The target is a DUF3781 domain-containing protein from Leuconostoc.

Target sequence: MTHELLKVIQSRVCYTDSVYQRVNKKLSRDMSPAQIEALVQRVLNNELTSILCQGKNYYIEDKIEDVVLTINRNNYRLITINKLQRTTK

Starting nanobody, numbered sequentially: QVQLQESGGGLVQAGGSLRLSCAASGTITVILTMGWYRQAPGKERELVASITSGGITDYADSVKGRFTISRDNAKNTVYLQMNSLKPEDTAVYYCAVLAGGGADGTDFRYYWGQGTQVTVSS

Predicted structure:
């Protein structure tokens, strides 16, 4: 039951042109659009993800990829990706 | 902004137990992962345990089976139950939370507590 929502999100998630630059900035990486979309799909397909629906967004936490996805719950646009854990410092 | 209030540290004999607490308050739109880190003198800060908003946990190998992380989402509070304490657990323990603010709740930051000393004597 809980993983069915992740599969729905997986099938509907979409991207604006600006999100790819935002994700790279937030993660301090230089991924192509295809690499970012693949990362999102890996996160949404991971059985150990947590999903929280609050306000306008789904928040999907994945310890394996060490990220949290923010996806608009109404139009399924990827809003941002942030690093989940901050080790050291 | 978010304020973290830690409690529960102190001095305990080896084999003993302590329970750390960390309550988050302030202007909070959403709290995601919460956790505990520790730093012993001369060492780098390390993850001890973390727990996602959905209850998925992760533990450092050195504490598995002895420490238990839990959270109370209604109180925005995370706990660390530390059993079977050893002298090598001696460190400053820091609470950390990933919390979002901003107009649409997407401006995530890690917030850190000031740290609480845990000292385990032999």
């Amino acid at each position: 039951m809980t993983h069915e929502l992740l599969k729905v999100i997986q099938s509907r998630v979409c991207y604006t042109d600006s999100v790819y630059q935002r994700v790279n900035k937030k993660l301090s990486r230089d991924m192509s659009p295809a690499q970012i979309e693949a990362l999102v799909q890996r996160v949404l397909n991971n059985e150990l993800t947590s999903i929280l629906c609050q306000g306008k967004n789904y928040y999907i936490e994945d310890k394996i990829e060490d990220v949290v996805l923010t996806i608009n719950r109404n139009n399924y646009r990827l809003i941002t990706i942030n690093k989940l854990q901050r080790t050291t410092k | 902004q978010v304020q973290l209030q830690e409690s529960g540290g102190g001095l305990v004999q080896a084999g003993g137990s302590l329970r750390l607490s960390c309550a988050a308050s302030g202007t909070i739109t959403v709290i995601l992962t919460m956790g505990w880190y520790r730093q012993a003198p001369g060492k780098e800060r390390e993850l001890v345990a973390s727990i996602t908003s959905g209850g998925i946990t992760d533990y450092a190998d050195s504490v598995k089976g002895r420490f238990t992380i839990s959270r109370d989402n209604a109180k925005n509070t995370v706990y660390l139950q530390m059993n079977s304490l050893k002298p090598e657990d001696t460190a400053v323990y820091y609470c950390a939370v990933l919390a979002g603010g901003g107009a649409d709740g997407t401006d995530f930051r890690y917030y850190w507590g000031q740290g609480t000393q845990v000292t385990v004597s032999s």

Every structure and outcome here is a computer prediction, with no laboratory measurement behind it.

## Trial 1: G105P

We begin in the binder's CDR3 with G105P, replacing a glycine whose backbone hydrogen-bonds to target Y59. The mutation is predicted to weaken binding, and the complex cannot be placed reliably. Proline lacks an amide hydrogen and restricts the backbone, either of which could upset that bond.

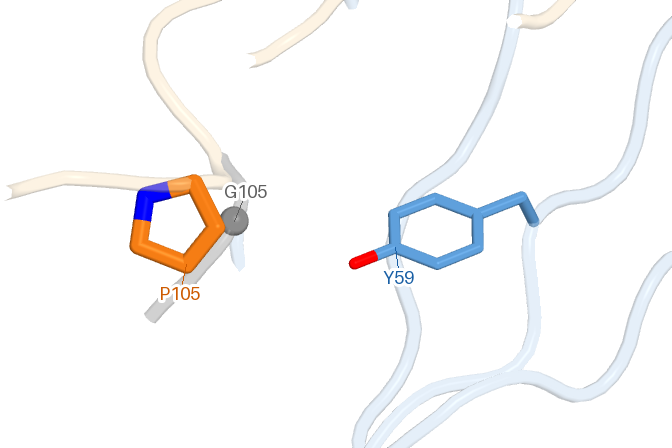
G105P beside target Y59, with the old side chain in gray, the new one in orange and target residues in blue. In every panel, a dashed line is a polar contact in that particular model; only those that persist from model to model count as bonds in the text.

## Trial 2: S53R

The starting design remains our template, the best design so far. S53R replaces a CDR2 serine that hydrogen-bonds to target E61 through both backbone and side chain. Expected affinity falls sharply, and no dependable pose emerges. Arginine complements glutamate in charge, but is probably too long for this close arrangement.

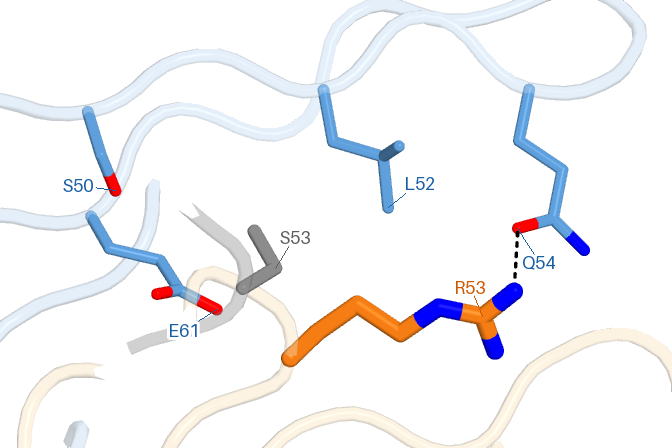
S53R with target S50, L52, Q54 and E61.

## Trial 3: T52D

Next door, T52D alters a threonine that hydrogen-bonds to target S50 and rests against target E61 and K63. The variant ranks about level with the template, which stays. Aspartate preserves the hydrogen bond but puts negative charge near E61. Contacts elsewhere are both gained and lost, perhaps evening out.

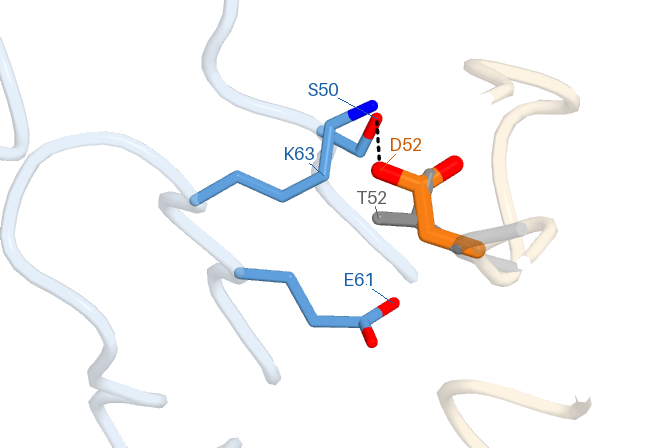
T52D with target S50, E61 and K63.

## Trial 4: S50K

The binder has its own S50, in CDR2, hydrogen-bonded to target K63 and Q85. With S50K, binding is predicted to weaken greatly. The binding pose becomes uncertain, plausibly because lysine crowds a small site and brings positive charge toward K63.

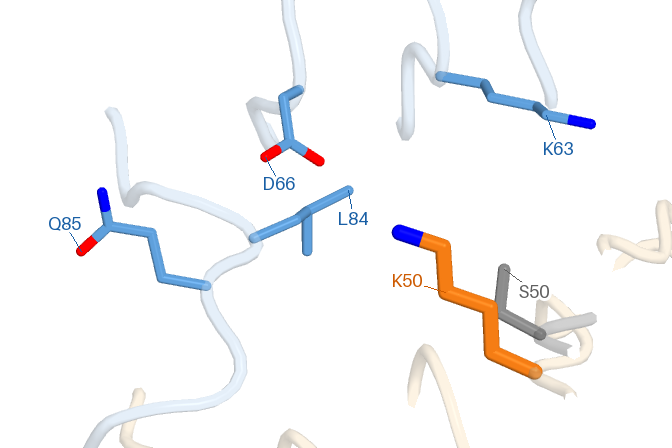
Binder S50K with target K63, D66, L84 and Q85.

## Trial 5: V30I and F108L

V30I enlarges a CDR1 valine lying against target Q54 and Y59, while F108L replaces a CDR3 ring touching target Y59 and N82. Together they rank higher, and this becomes the template. I30 additionally reaches target L52, and L108 keeps the ring's partners. The hydrophobic fit may be better, but this trial cannot credit either mutation alone.

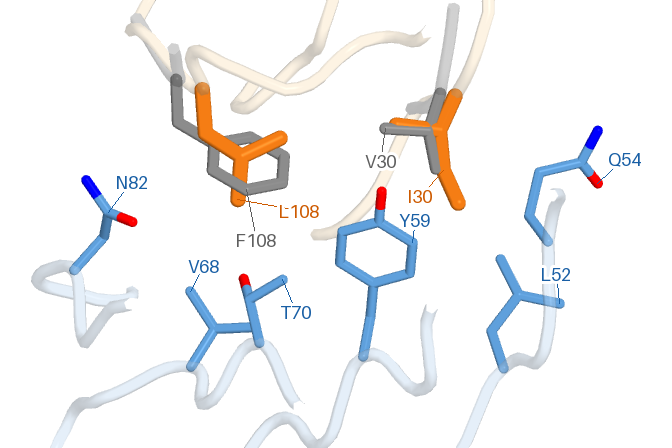
V30I and F108L with target L52, Q54, Y59, V68, T70 and N82.

## Trial 6: I31V and L32R

In CDR1, I31V shortens a residue that only grazes target L52, and L32R replaces a leucine nestled against target Y59, E61 and V68. The pair is expected to reduce affinity substantially, and yields no trustworthy pose. Burying arginine's charge against a partly hydrophobic patch could be costly, though I31V may also contribute.

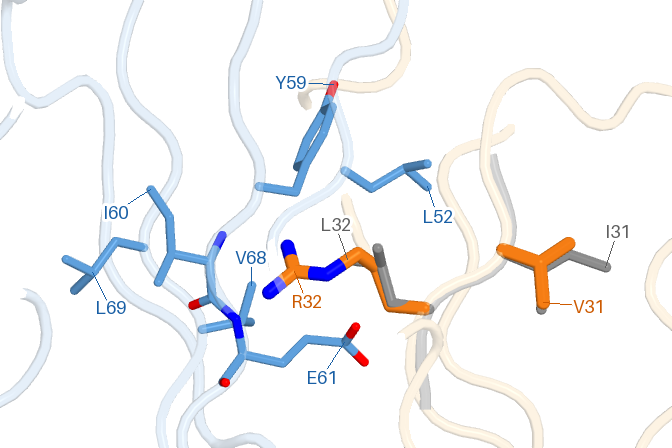
L32R and I31V, laid onto the earlier design's pose, with target L52, Y59, I60, E61, V68 and L69.

## Trial 7: L32F

L32F puts an aromatic ring in place of that same leucine, against target Y59, E61 and V68. It ranks far lower than the template, with the binder's placement unresolved. Being hydrophobic is apparently not enough here: the rigid ring may be the wrong size or shape.

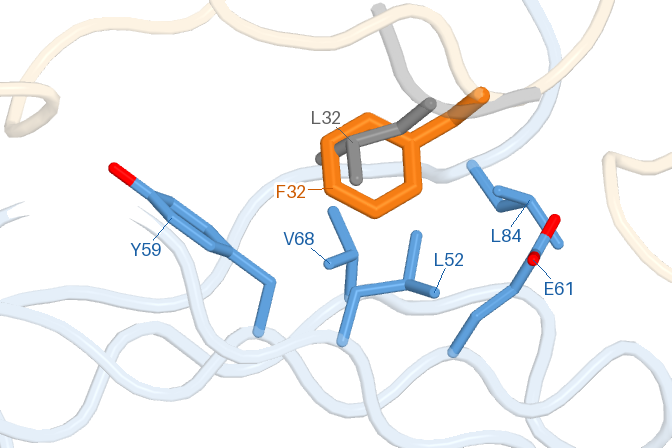
L32F with target L52, Y59, E61, V68 and L84.

## Trial 8: G54L

G54L adds a side chain to a CDR2 glycine that just brushes target S50 and E61. The prediction is much weaker binding, without a settled pose. The loop may need glycine's backbone freedom, or simply have little room.

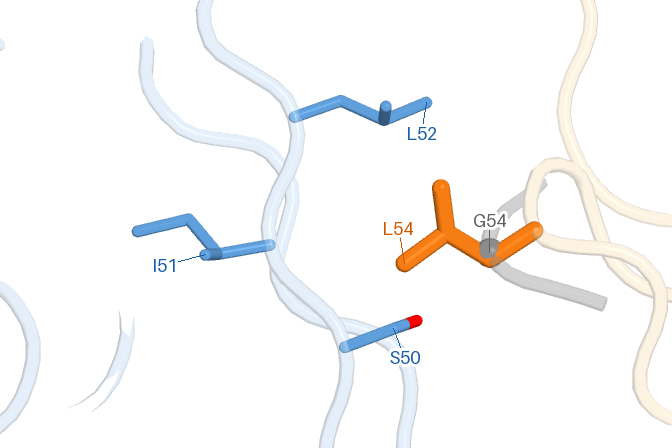
G54L with target S50, I51 and L52.

## Trial 9: S50Q

S50Q lengthens binder S50, which in this template hydrogen-bonds to target Q85. The mutation is expected to reduce affinity. Glutamine only skims target L84 and Q85, and binder T52 loses its hydrogen bond to target S50, although binder T106 gains contact with target I79. As with lysine, the side chain seems too long to do serine's job.

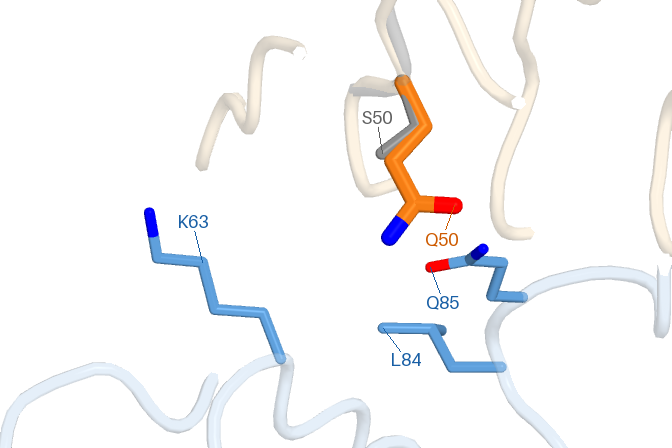
Binder S50Q with target K63, L84 and Q85.

## Trial 10: G101L

G101L changes a CDR3 glycine that has no consistent contact with the target. Binding is predicted to strengthen, so we carry this mutation forward. The leucine makes no lasting contact either. Elsewhere, binder T106 meets target I79, and binder Y110 loses a hydrogen bond to the backbone of target R86. These contacts do not explain the gain; leucine might help by restraining the loop.

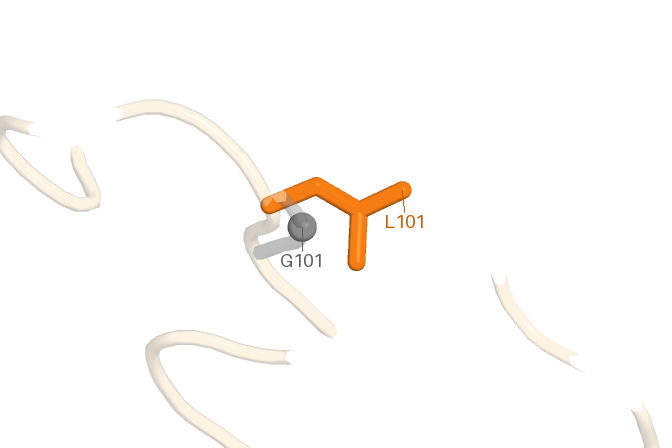
G101L, with no target residue close enough to be drawn.

## Trial 11: L32F

On the new template we try L32F, with the leucine now touching target Y59 and E61. A large drop in affinity is expected. The ring keeps those partners and adds target L52 and V68, yet binder I30 leaves target Y59, and binder T29 and T57 lose backbone hydrogen bonds to target Q54 and K63. The ring appears to make its contacts by displacing other parts of the binder.

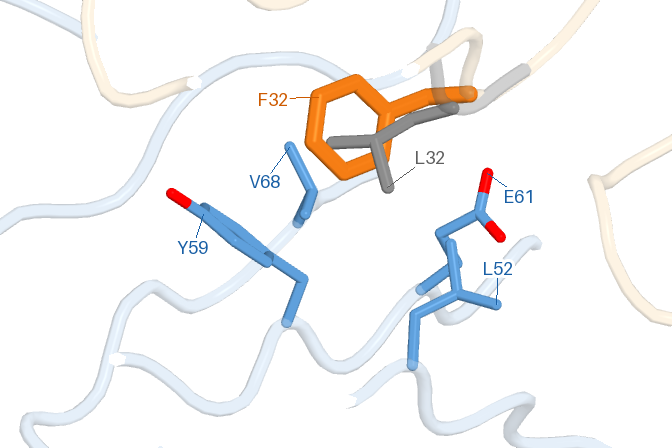
L32F with target L52, Y59, E61 and V68.

## Trial 12: I30V

I30V restores the original valine where isoleucine touches target L52, Q54 and Y59. This ranks higher and becomes the template. Valine gives up L52, while binder L98 gains contact with target L84 and binder D107 forms a salt bridge with target K26. The smaller residue may let the loops settle better. That hints that F108L drove the gain in trial 5, although G101L has since changed the background.

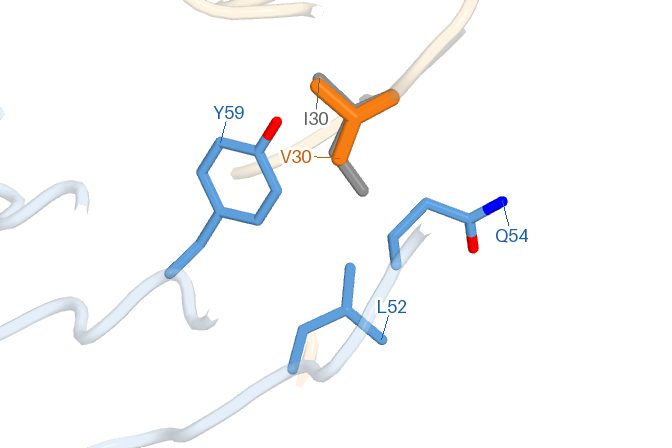
I30V with target L52, Q54 and Y59.

## Trial 13: L32F and S50D

Here L32F, at the leucine against target Y59, E61 and V68, accompanies S50D, at the binder serine bonded to target Q85. The combination is predicted to weaken binding severely. F32 keeps leucine's partners, and D50 forms salt bridges with target K63 and R86. However, binder V30, T33 and T57 lose contacts with target Q54, L84 and K63, respectively. Given its showing alone, L32F could account for the drop, leaving aspartate's own effect unknown.

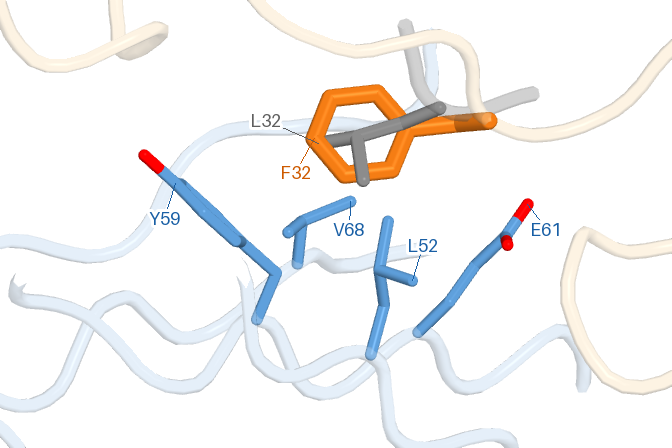
L32F with target L52, Y59, E61 and V68.

## Trial 14: S53N

S53N replaces the binder serine whose backbone and hydroxyl both bond to target E61. The variant ranks lower. Asparagine retains the backbone bond but loses the side-chain one, and new contacts between binder I56 and target L48 and T49 evidently do not compensate. Taken with arginine, this suggests that a short hydroxyl suits E61.

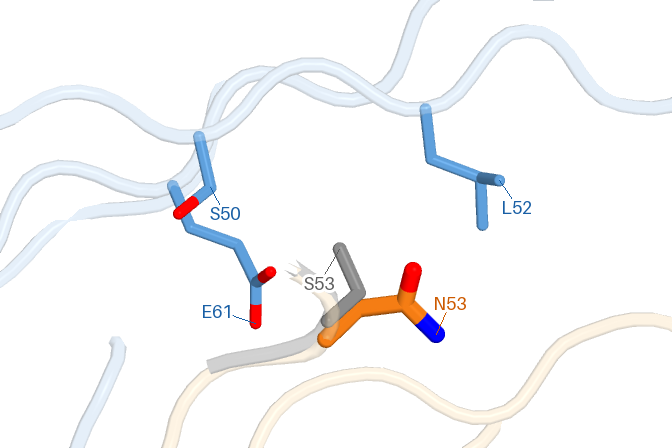
S53N with target S50, L52 and E61.

## Trial 15: G54L

We return to G54L on the current template, where the glycine still lightly touches target S50 and E61. Affinity is expected to fall steeply. Leucine now sits against target S50 and I51, and binder I56 reaches target L48. Added contacts cannot explain a loss, so strain in the loop remains a plausible cause.

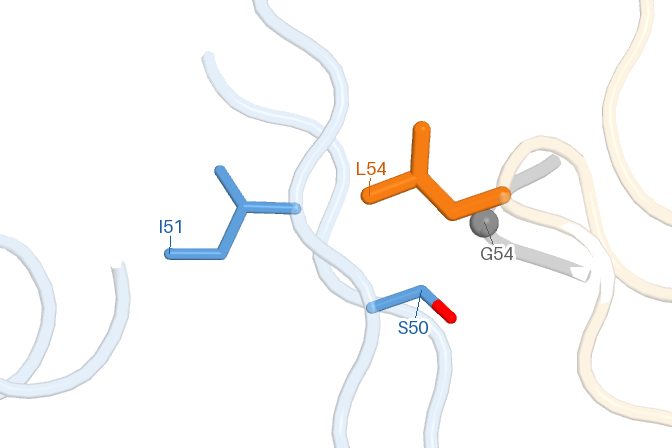
G54L with target S50 and I51.

## Trial 16: L32F

Now L32F goes into this template alone, replacing the leucine against target Y59, E61 and V68. It ranks far lower, and no reliable pose is found. The same result across templates suggests that the site itself accommodates the ring poorly.

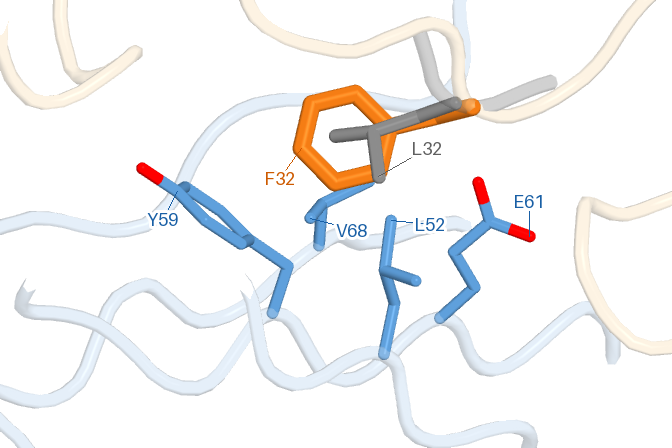
L32F with target L52, Y59, E61 and V68.

## The resulting design

The best design is the template from trial 12, which differs from the start only by G101L and F108L. It ranks far higher than the start, and its interface is predicted with confidence.

Its sequence: QVQLQESGGGLVQAGGSLRLSCAASGTITVILTMGWYRQAPGKERELVASITSGGITDYADSVKGRFTISRDNAKNTVYLQMNSLKPEDTAVYYCAVLAGLGADGTDLRYYWGQGTQVTVSS

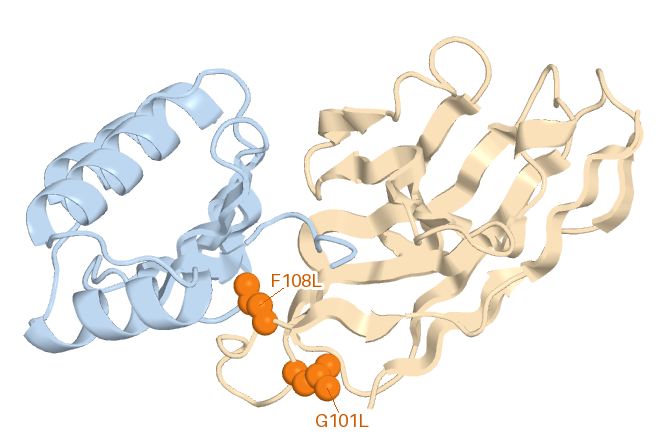
The whole final complex, with the target in pale blue, the binder in pale orange and the side chains that differ from the start as orange spheres.

## What this target wants

The predictions favor moderately sized aliphatic side chains against the target's strands. Binder V30 lies on Q54 and Y59, binder L32 on Y59, E61 and V68, and binder L108 on V68 and N82. The evidence is strongest for L32 and indirect for L108.

They also favor small hydrogen-bonding residues, with binder T33 and S53 engaging target E61, binder S50 engaging target Q85, and binder T52 engaging target S50. Aspartate is tolerated at binder position 52, without benefit.

In CDR3, the models favor leucine over glycine at 101, away from the target, and keeping G105, whose backbone bonds to target Y59. Binder D104 and D107 form salt bridges with target K56 and K26, and binder Y110 lies along target L84 to R86, though none of these is tested by mutation.

What the predictions disfavor is phenylalanine, and probably arginine, at binder position 32, long side chains at 50, larger ones at 53, leucine at 54 and proline at 105. Here, extra contacts alone are a poor guide to predicted affinity.